Side-chain replacements in a minibinder against a ComFB family protein

The starting design was a helical minibinder of 63 residues that could not be placed on its target with any confidence. That target was a late competence development ComFB family protein from Bacillota, or possibly one domain of it. All structures and changes in binding described here were computed predictions, not experimental observations.

Target sequence: MPGYQNVMELLVEQMYSSVVSTLDCCACPLCKADIMAYALNQLPPKYVALREGEAYPKLFILQKEYRTRVAAALVHAAAVVRENPRHGPEDYVAPGK

Starting binder: SRYRRFGMELIEAAERGEPLRPLAERIYRETKGDMDPLYAIAAQYASPEVAKRVTDVLDEVLQ

We begin with Asp36Asn, in the binder's third helix, where the aspartate had no reliable contacts to describe. The replacement was predicted to improve binding greatly. The binder now took up a defined position, with Asn36 lying against target Met15 and hydrogen bonding to target Arg67. A neutral amide probably costs less than a carboxylate to withdraw from water beside a methionine. This mutant became the parent sequence.

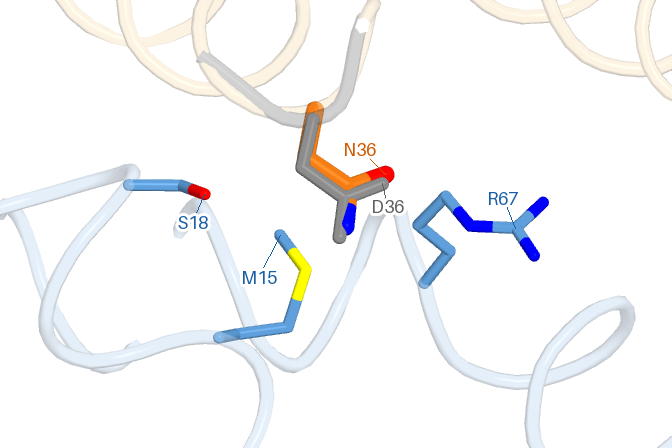
Asp36Asn is shown with the old side chain in gray, the new one in orange, and target Met15, Ser18 and Arg67 in blue. In every panel, a dashed line is a polar contact in that particular model; the discussion ignores those that don't recur across predictions.

Further along that helix, Ala43Ile replaced an alanine that touched target Ala72 and Val75. Predicted binding improved by a wide margin. Isoleucine kept both contacts and reached target Ala71, presumably covering this nonpolar patch more fully. Binder Asn36 gained a hydrogen bond to target Ser18, which binder Pro37 stopped touching, while binder Gln44 left target Leu23 and moved its hydrogen bond from the side chain of target Thr22 to its backbone. Ile43 joined Asn36 in the parent sequence.

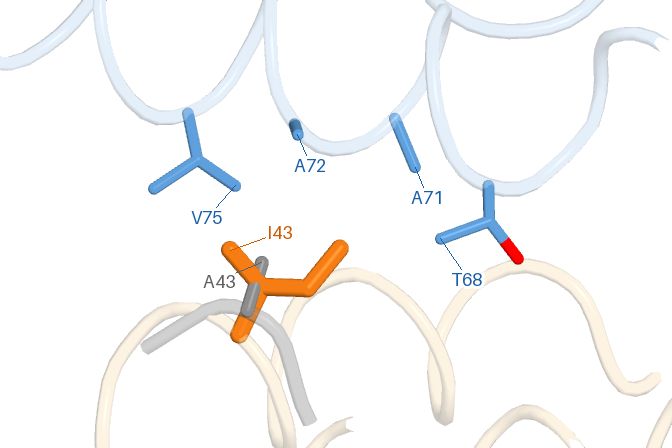
Ala43Ile is shown with target Thr68, Ala71, Ala72 and Val75.

In Glu15Lys/Ala40Ile/Val50Ala, only Ala40 had a steady partner beforehand, target Val19. The combination was predicted to impair binding severely and was dropped. Ile40 spread across target Met15, Ser18, Val19, Leu23, Ala71 and Val75, while binder Asn36 lost its bond to Ser18. The broader contact did not explain the result, and no single replacement could be blamed.

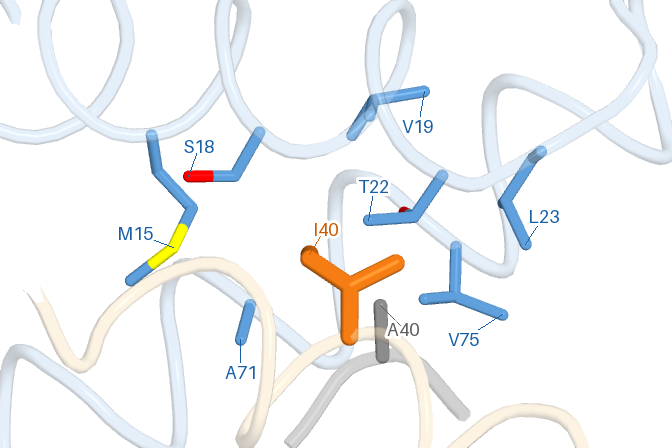
Ala40Ile is shown with target Met15, Ser18, Val19, Thr22, Leu23, Ala71 and Val75.

Val50Ala alone shortened a fourth-helix residue with no lasting target contact. It impaired predicted binding and was not kept. Alanine made no contact either, so the valine may have mattered by supporting the binder's own fold.

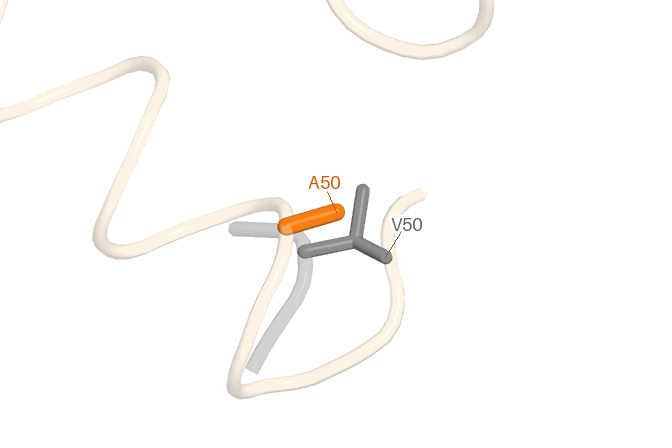
Val50Ala is shown with no target residue close enough to draw.

Tyr39His/Ile41Ala/Thr55Trp altered three interface residues: the tyrosine rested on target Arg67 and Thr68, the isoleucine on target Thr22, and the threonine on Thr68. A large impairment of binding was predicted, and the parent sequence stood. The mutant could no longer be positioned reliably. Lost packing from the smaller side chains or crowding by tryptophan could have been responsible.

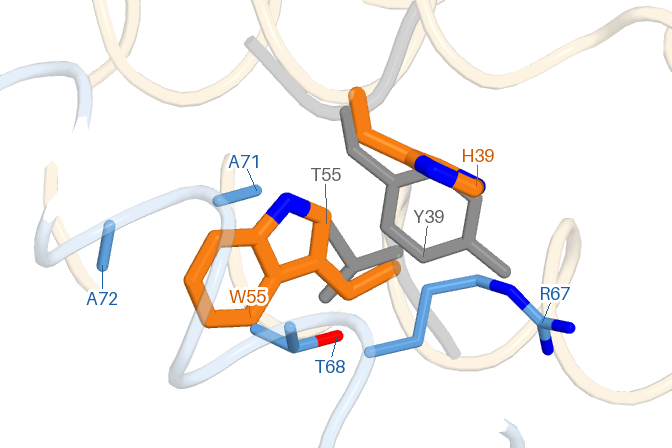
Thr55Trp and Tyr39His are laid onto the parent's pose beside target Arg67, Thr68, Ala71 and Ala72.

Ala42Val enlarged a third-helix residue that did not engage the target. Predicted binding was essentially unchanged, and alanine stayed. Valine found no partner, and binder Asn36 lost its hydrogen bond to target Ser18, which suggested that this bond was dispensable.

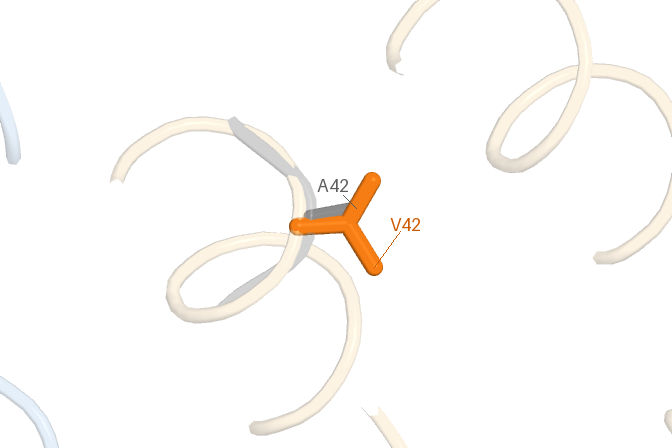
Ala42Val is shown without target residues, none being near enough.

Asp34Glu/Val50Ile/Val57Ala changed one loop residue and two in the fourth helix, none in steady contact with the target. This mutant was predicted to impair binding sharply and was set aside. The new residues also stayed off the interface, though binder Pro37 met target Ser18 and binder Gln44 lost its bond to the backbone of target Thr22. Altered packing within the binder was one possible cause.

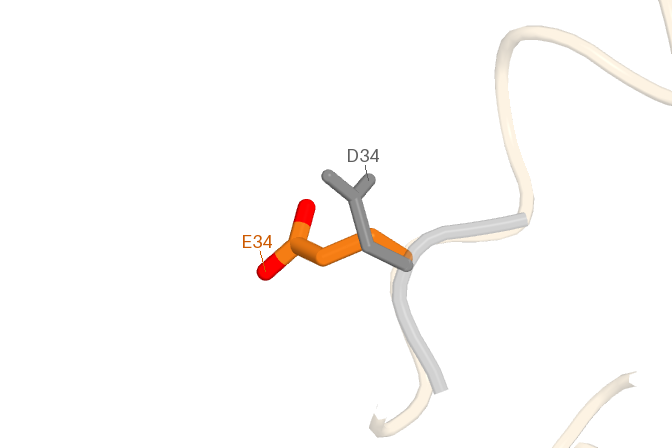
Asp34Glu is shown with no target residue in drawing range.

In Ser1Thr/Ile41Leu/Leu62Gln, the serine had no target partner, the isoleucine touched target Thr22, and the leucine lay against target Arg67. Together the replacements impaired predicted binding, so none was retained. Leu41 still reached Thr22, but Gln62 only grazed Arg67. Leucine may have suited the hydrocarbon stretch of the arginine better, although that replacement was not tested alone.

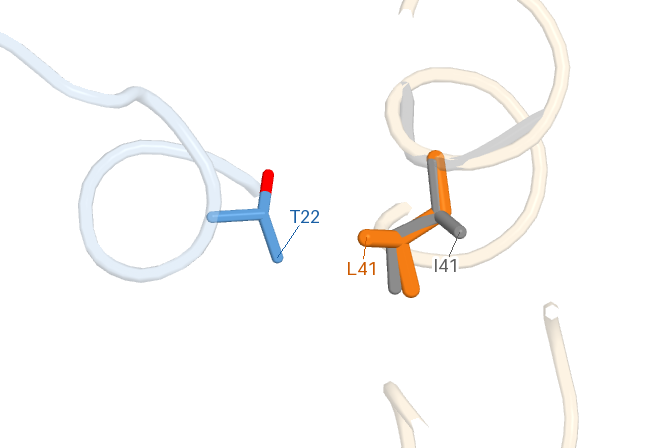
Ile41Leu is shown beside target Thr22.

Tyr39Gln/Ile43Phe/Gln44Met replaced the tyrosine on target Arg67 and Thr68, the isoleucine on target Ala71, Ala72 and Val75, and the glutamine spanning the Thr22 backbone and Val75 of the target. Binding was predicted to be greatly impaired, and the mutant was discarded. No dependable arrangement of the complex remained. Phenylalanine may have been too bulky for the patch, but the loss of the tyrosine ring or the glutamine's hydrogen bond could also have contributed.

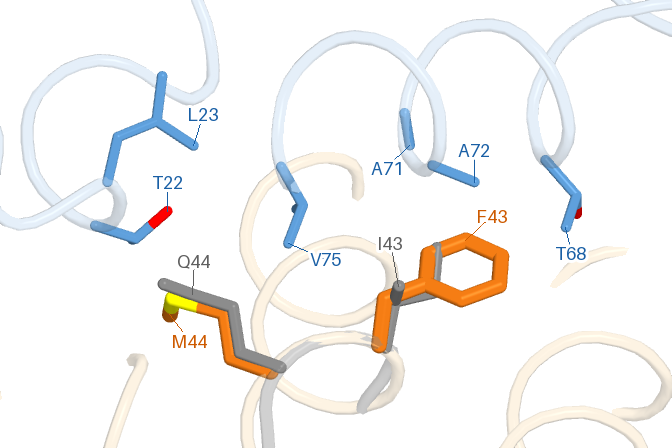
Ile43Phe and Gln44Met are laid onto the parent's pose near target Thr22, Leu23, Thr68, Ala71, Ala72 and Val75.

Ala40Val/Asp59His/Leu62Ala involved the alanine on target Val19, an aspartate that brushed target Arg67 and Thr68, and the leucine on Arg67. The prediction was a severe impairment of binding, leaving the parent sequence in place. The binder's position became uncertain. Removing Leu62 had now accompanied two setbacks, which hinted at a role for it without proving one.

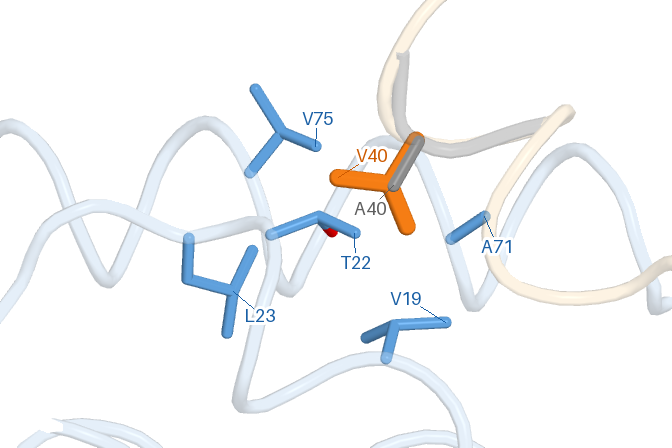
Ala40Val is laid onto the parent's pose near target Val19, Thr22, Leu23, Ala71 and Val75.

Ser1Gln/Ile43Tyr/Gln63His changed the partnerless serine, the isoleucine covering target Ala71, Ala72 and Val75, and a glutamine that skimmed target Lys64. It was predicted to impair binding heavily and went no further. Again the binder could not be placed with confidence. This fitted the idea that an aromatic ring was too large at position 43, though both aromatic mutants carried other replacements.

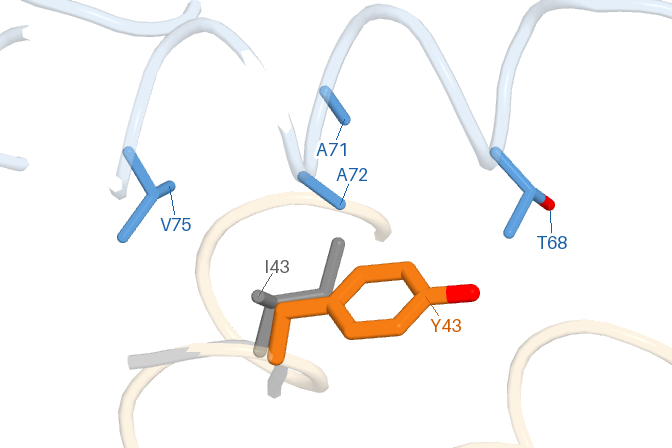
Ile43Tyr is shown with target Thr68, Ala71, Ala72 and Val75.

Gln44Lys exchanged the glutamine that bonded to the backbone of target Thr22 and touched target Val75. Predicted binding held about level, and glutamine was retained. Lysine preserved both interactions while bringing its positive charge near target Arg82. Either long hydrogen bond donor could apparently serve here.

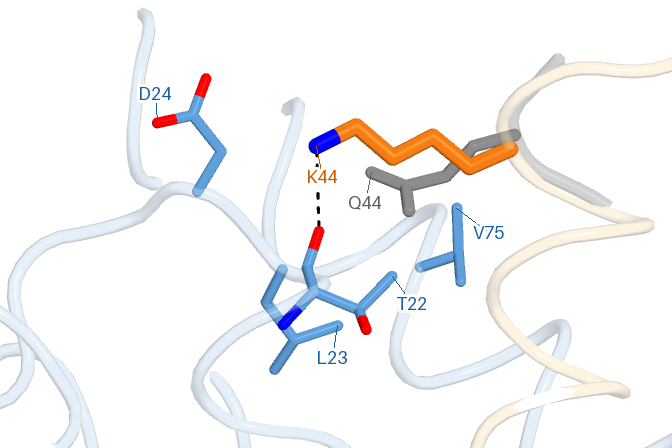
Gln44Lys is shown with target Thr22, Leu23, Asp24 and Val75.

Asn36Asp restored the original residue where asparagine touched target Met15 and bonded to target Ser18 and Arg67. This greatly impaired predicted binding, so asparagine stayed. Aspartate kept the Met15 contact and even formed a salt bridge with Arg67, while binder Pro37 gained contact with Ser18, and binder Ala40 and Gln44 made new interactions with target Thr22. The salt bridge probably could not repay the cost of partly burying a charge.

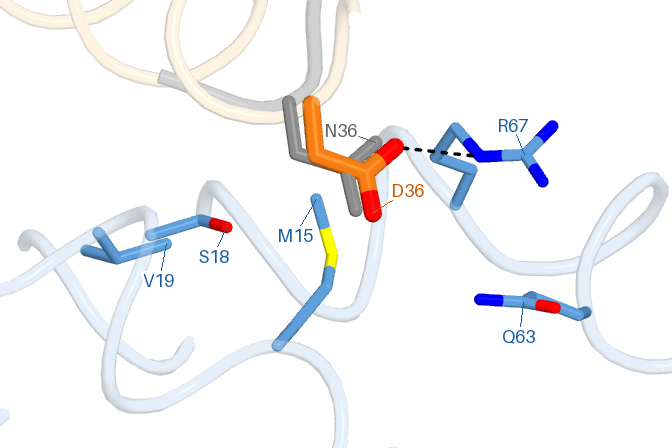
Asn36Asp is shown with target Met15, Ser18, Val19, Gln63 and Arg67.

Asn36Met put a nonpolar chain in place of the same amide, beside target Met15, Ser18 and Arg67. It too was predicted to impair binding severely and was rejected. Methionine leaned on Arg67 but lost Met15 and both hydrogen bonds. Neighbouring contacts shifted, with binder Tyr39 bonding to Arg67 and binder Gln44 trading target Val75 for Leu23. Neutrality alone therefore seemed insufficient, and asparagine's size and polarity probably mattered as well.

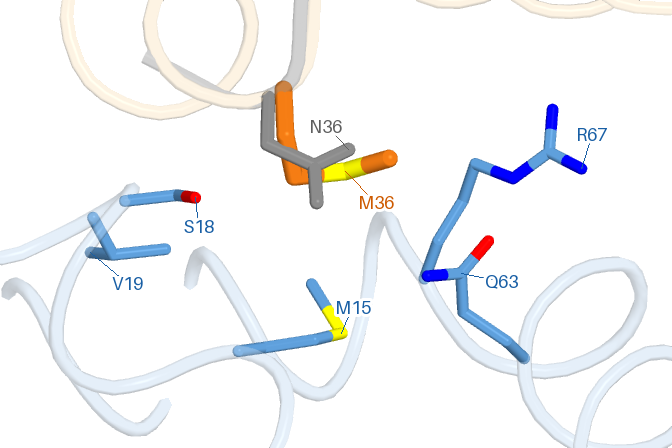
Asn36Met is shown with target Met15, Ser18, Val19, Gln63 and Arg67.

Ile41Thr made the residue resting on target Thr22 smaller and more polar. Predicted binding was strongly impaired, and isoleucine was kept. This replacement alone left the binder without a reliable placement. Because threonine retains the branched shape, nonpolar bulk was probably what the position needed.

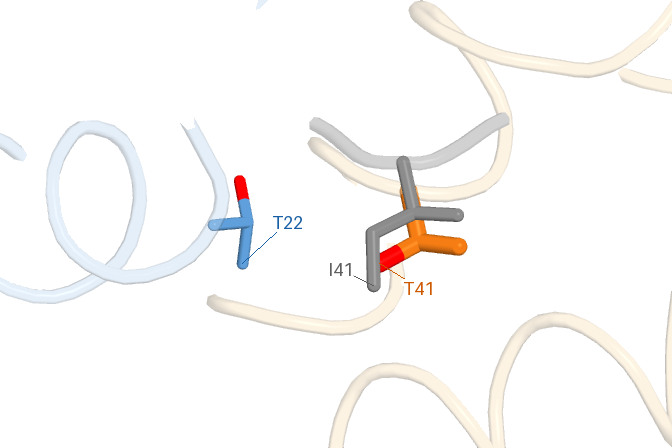
Ile41Thr is shown beside target Thr22.

In Arg2Glu/Ala40Ile/Ala46Gly, Ala40 touched target Val19, while the first-helix arginine and the loop alanine had no steady partners. The mutant was predicted to improve binding and became the parent sequence. Ile40 again covered target Met15, Ser18, Val19, Leu23, Ala71 and Val75. Binder Arg4 took over the bond to the backbone of target Thr22 from binder Gln44, which now touched Leu23, and binder Pro37 met Ser18 as binder Asn36 lost its bond there. Filling the space between two target helices plausibly helped, but Ala40Ile was never isolated. Its earlier appearance, with the same contacts, had been burdened by Val50Ala and perhaps by Glu15Lys.

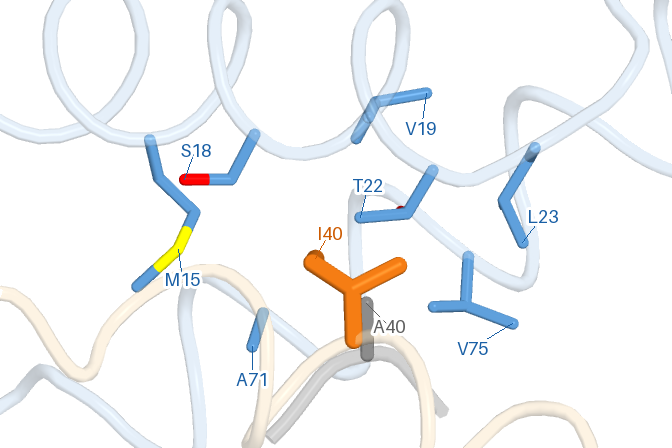
Ala40Ile is shown among target Met15, Ser18, Val19, Thr22, Leu23, Ala71 and Val75.

The best design overall thus carried Arg2Glu/Asp36Asn/Ala40Ile/Ala43Ile/Ala46Gly. Its predicted binding was far better than at the start, and its interface was modelled with confidence.

Final binder: SEYRRFGMELIEAAERGEPLRPLAERIYRETKGDMNPLYIIAIQYGSPEVAKRVTDVLDEVLQ

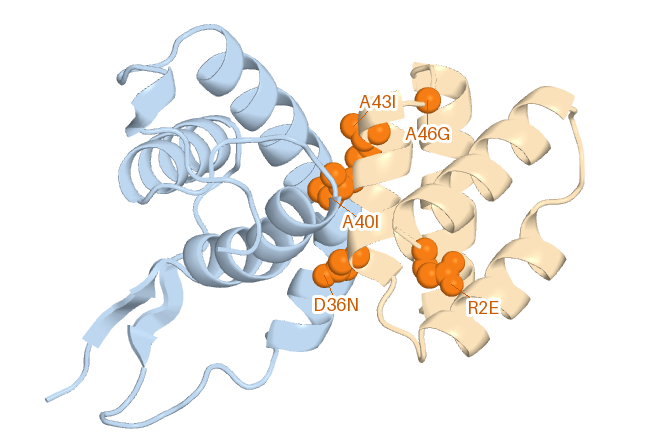
The whole final complex is shown with the target in pale blue, the binder in pale orange, and side chains that differ from the start as orange spheres.

For this target, the predictions favored a binder helix laid against the largely nonpolar surface formed by target Met15, Val19, Leu23, Ala71, Ala72 and Val75. The clearest preferences on the binder were a small neutral amide at position 36, bonding to target Arg67, and isoleucine at positions 41 and 43. Isoleucine at 40, tyrosine at 39 and leucine at 62 also carried the interface, though their support came only from combined replacements. Position 44 accepted glutamine or lysine.

The predictions disfavored aspartate or methionine at binder position 36, a small polar residue at 41 and, less certainly, aromatic rings at 43. They also favored keeping binder Val50 over trimming it to alanine, even though it made no steady contact with the target.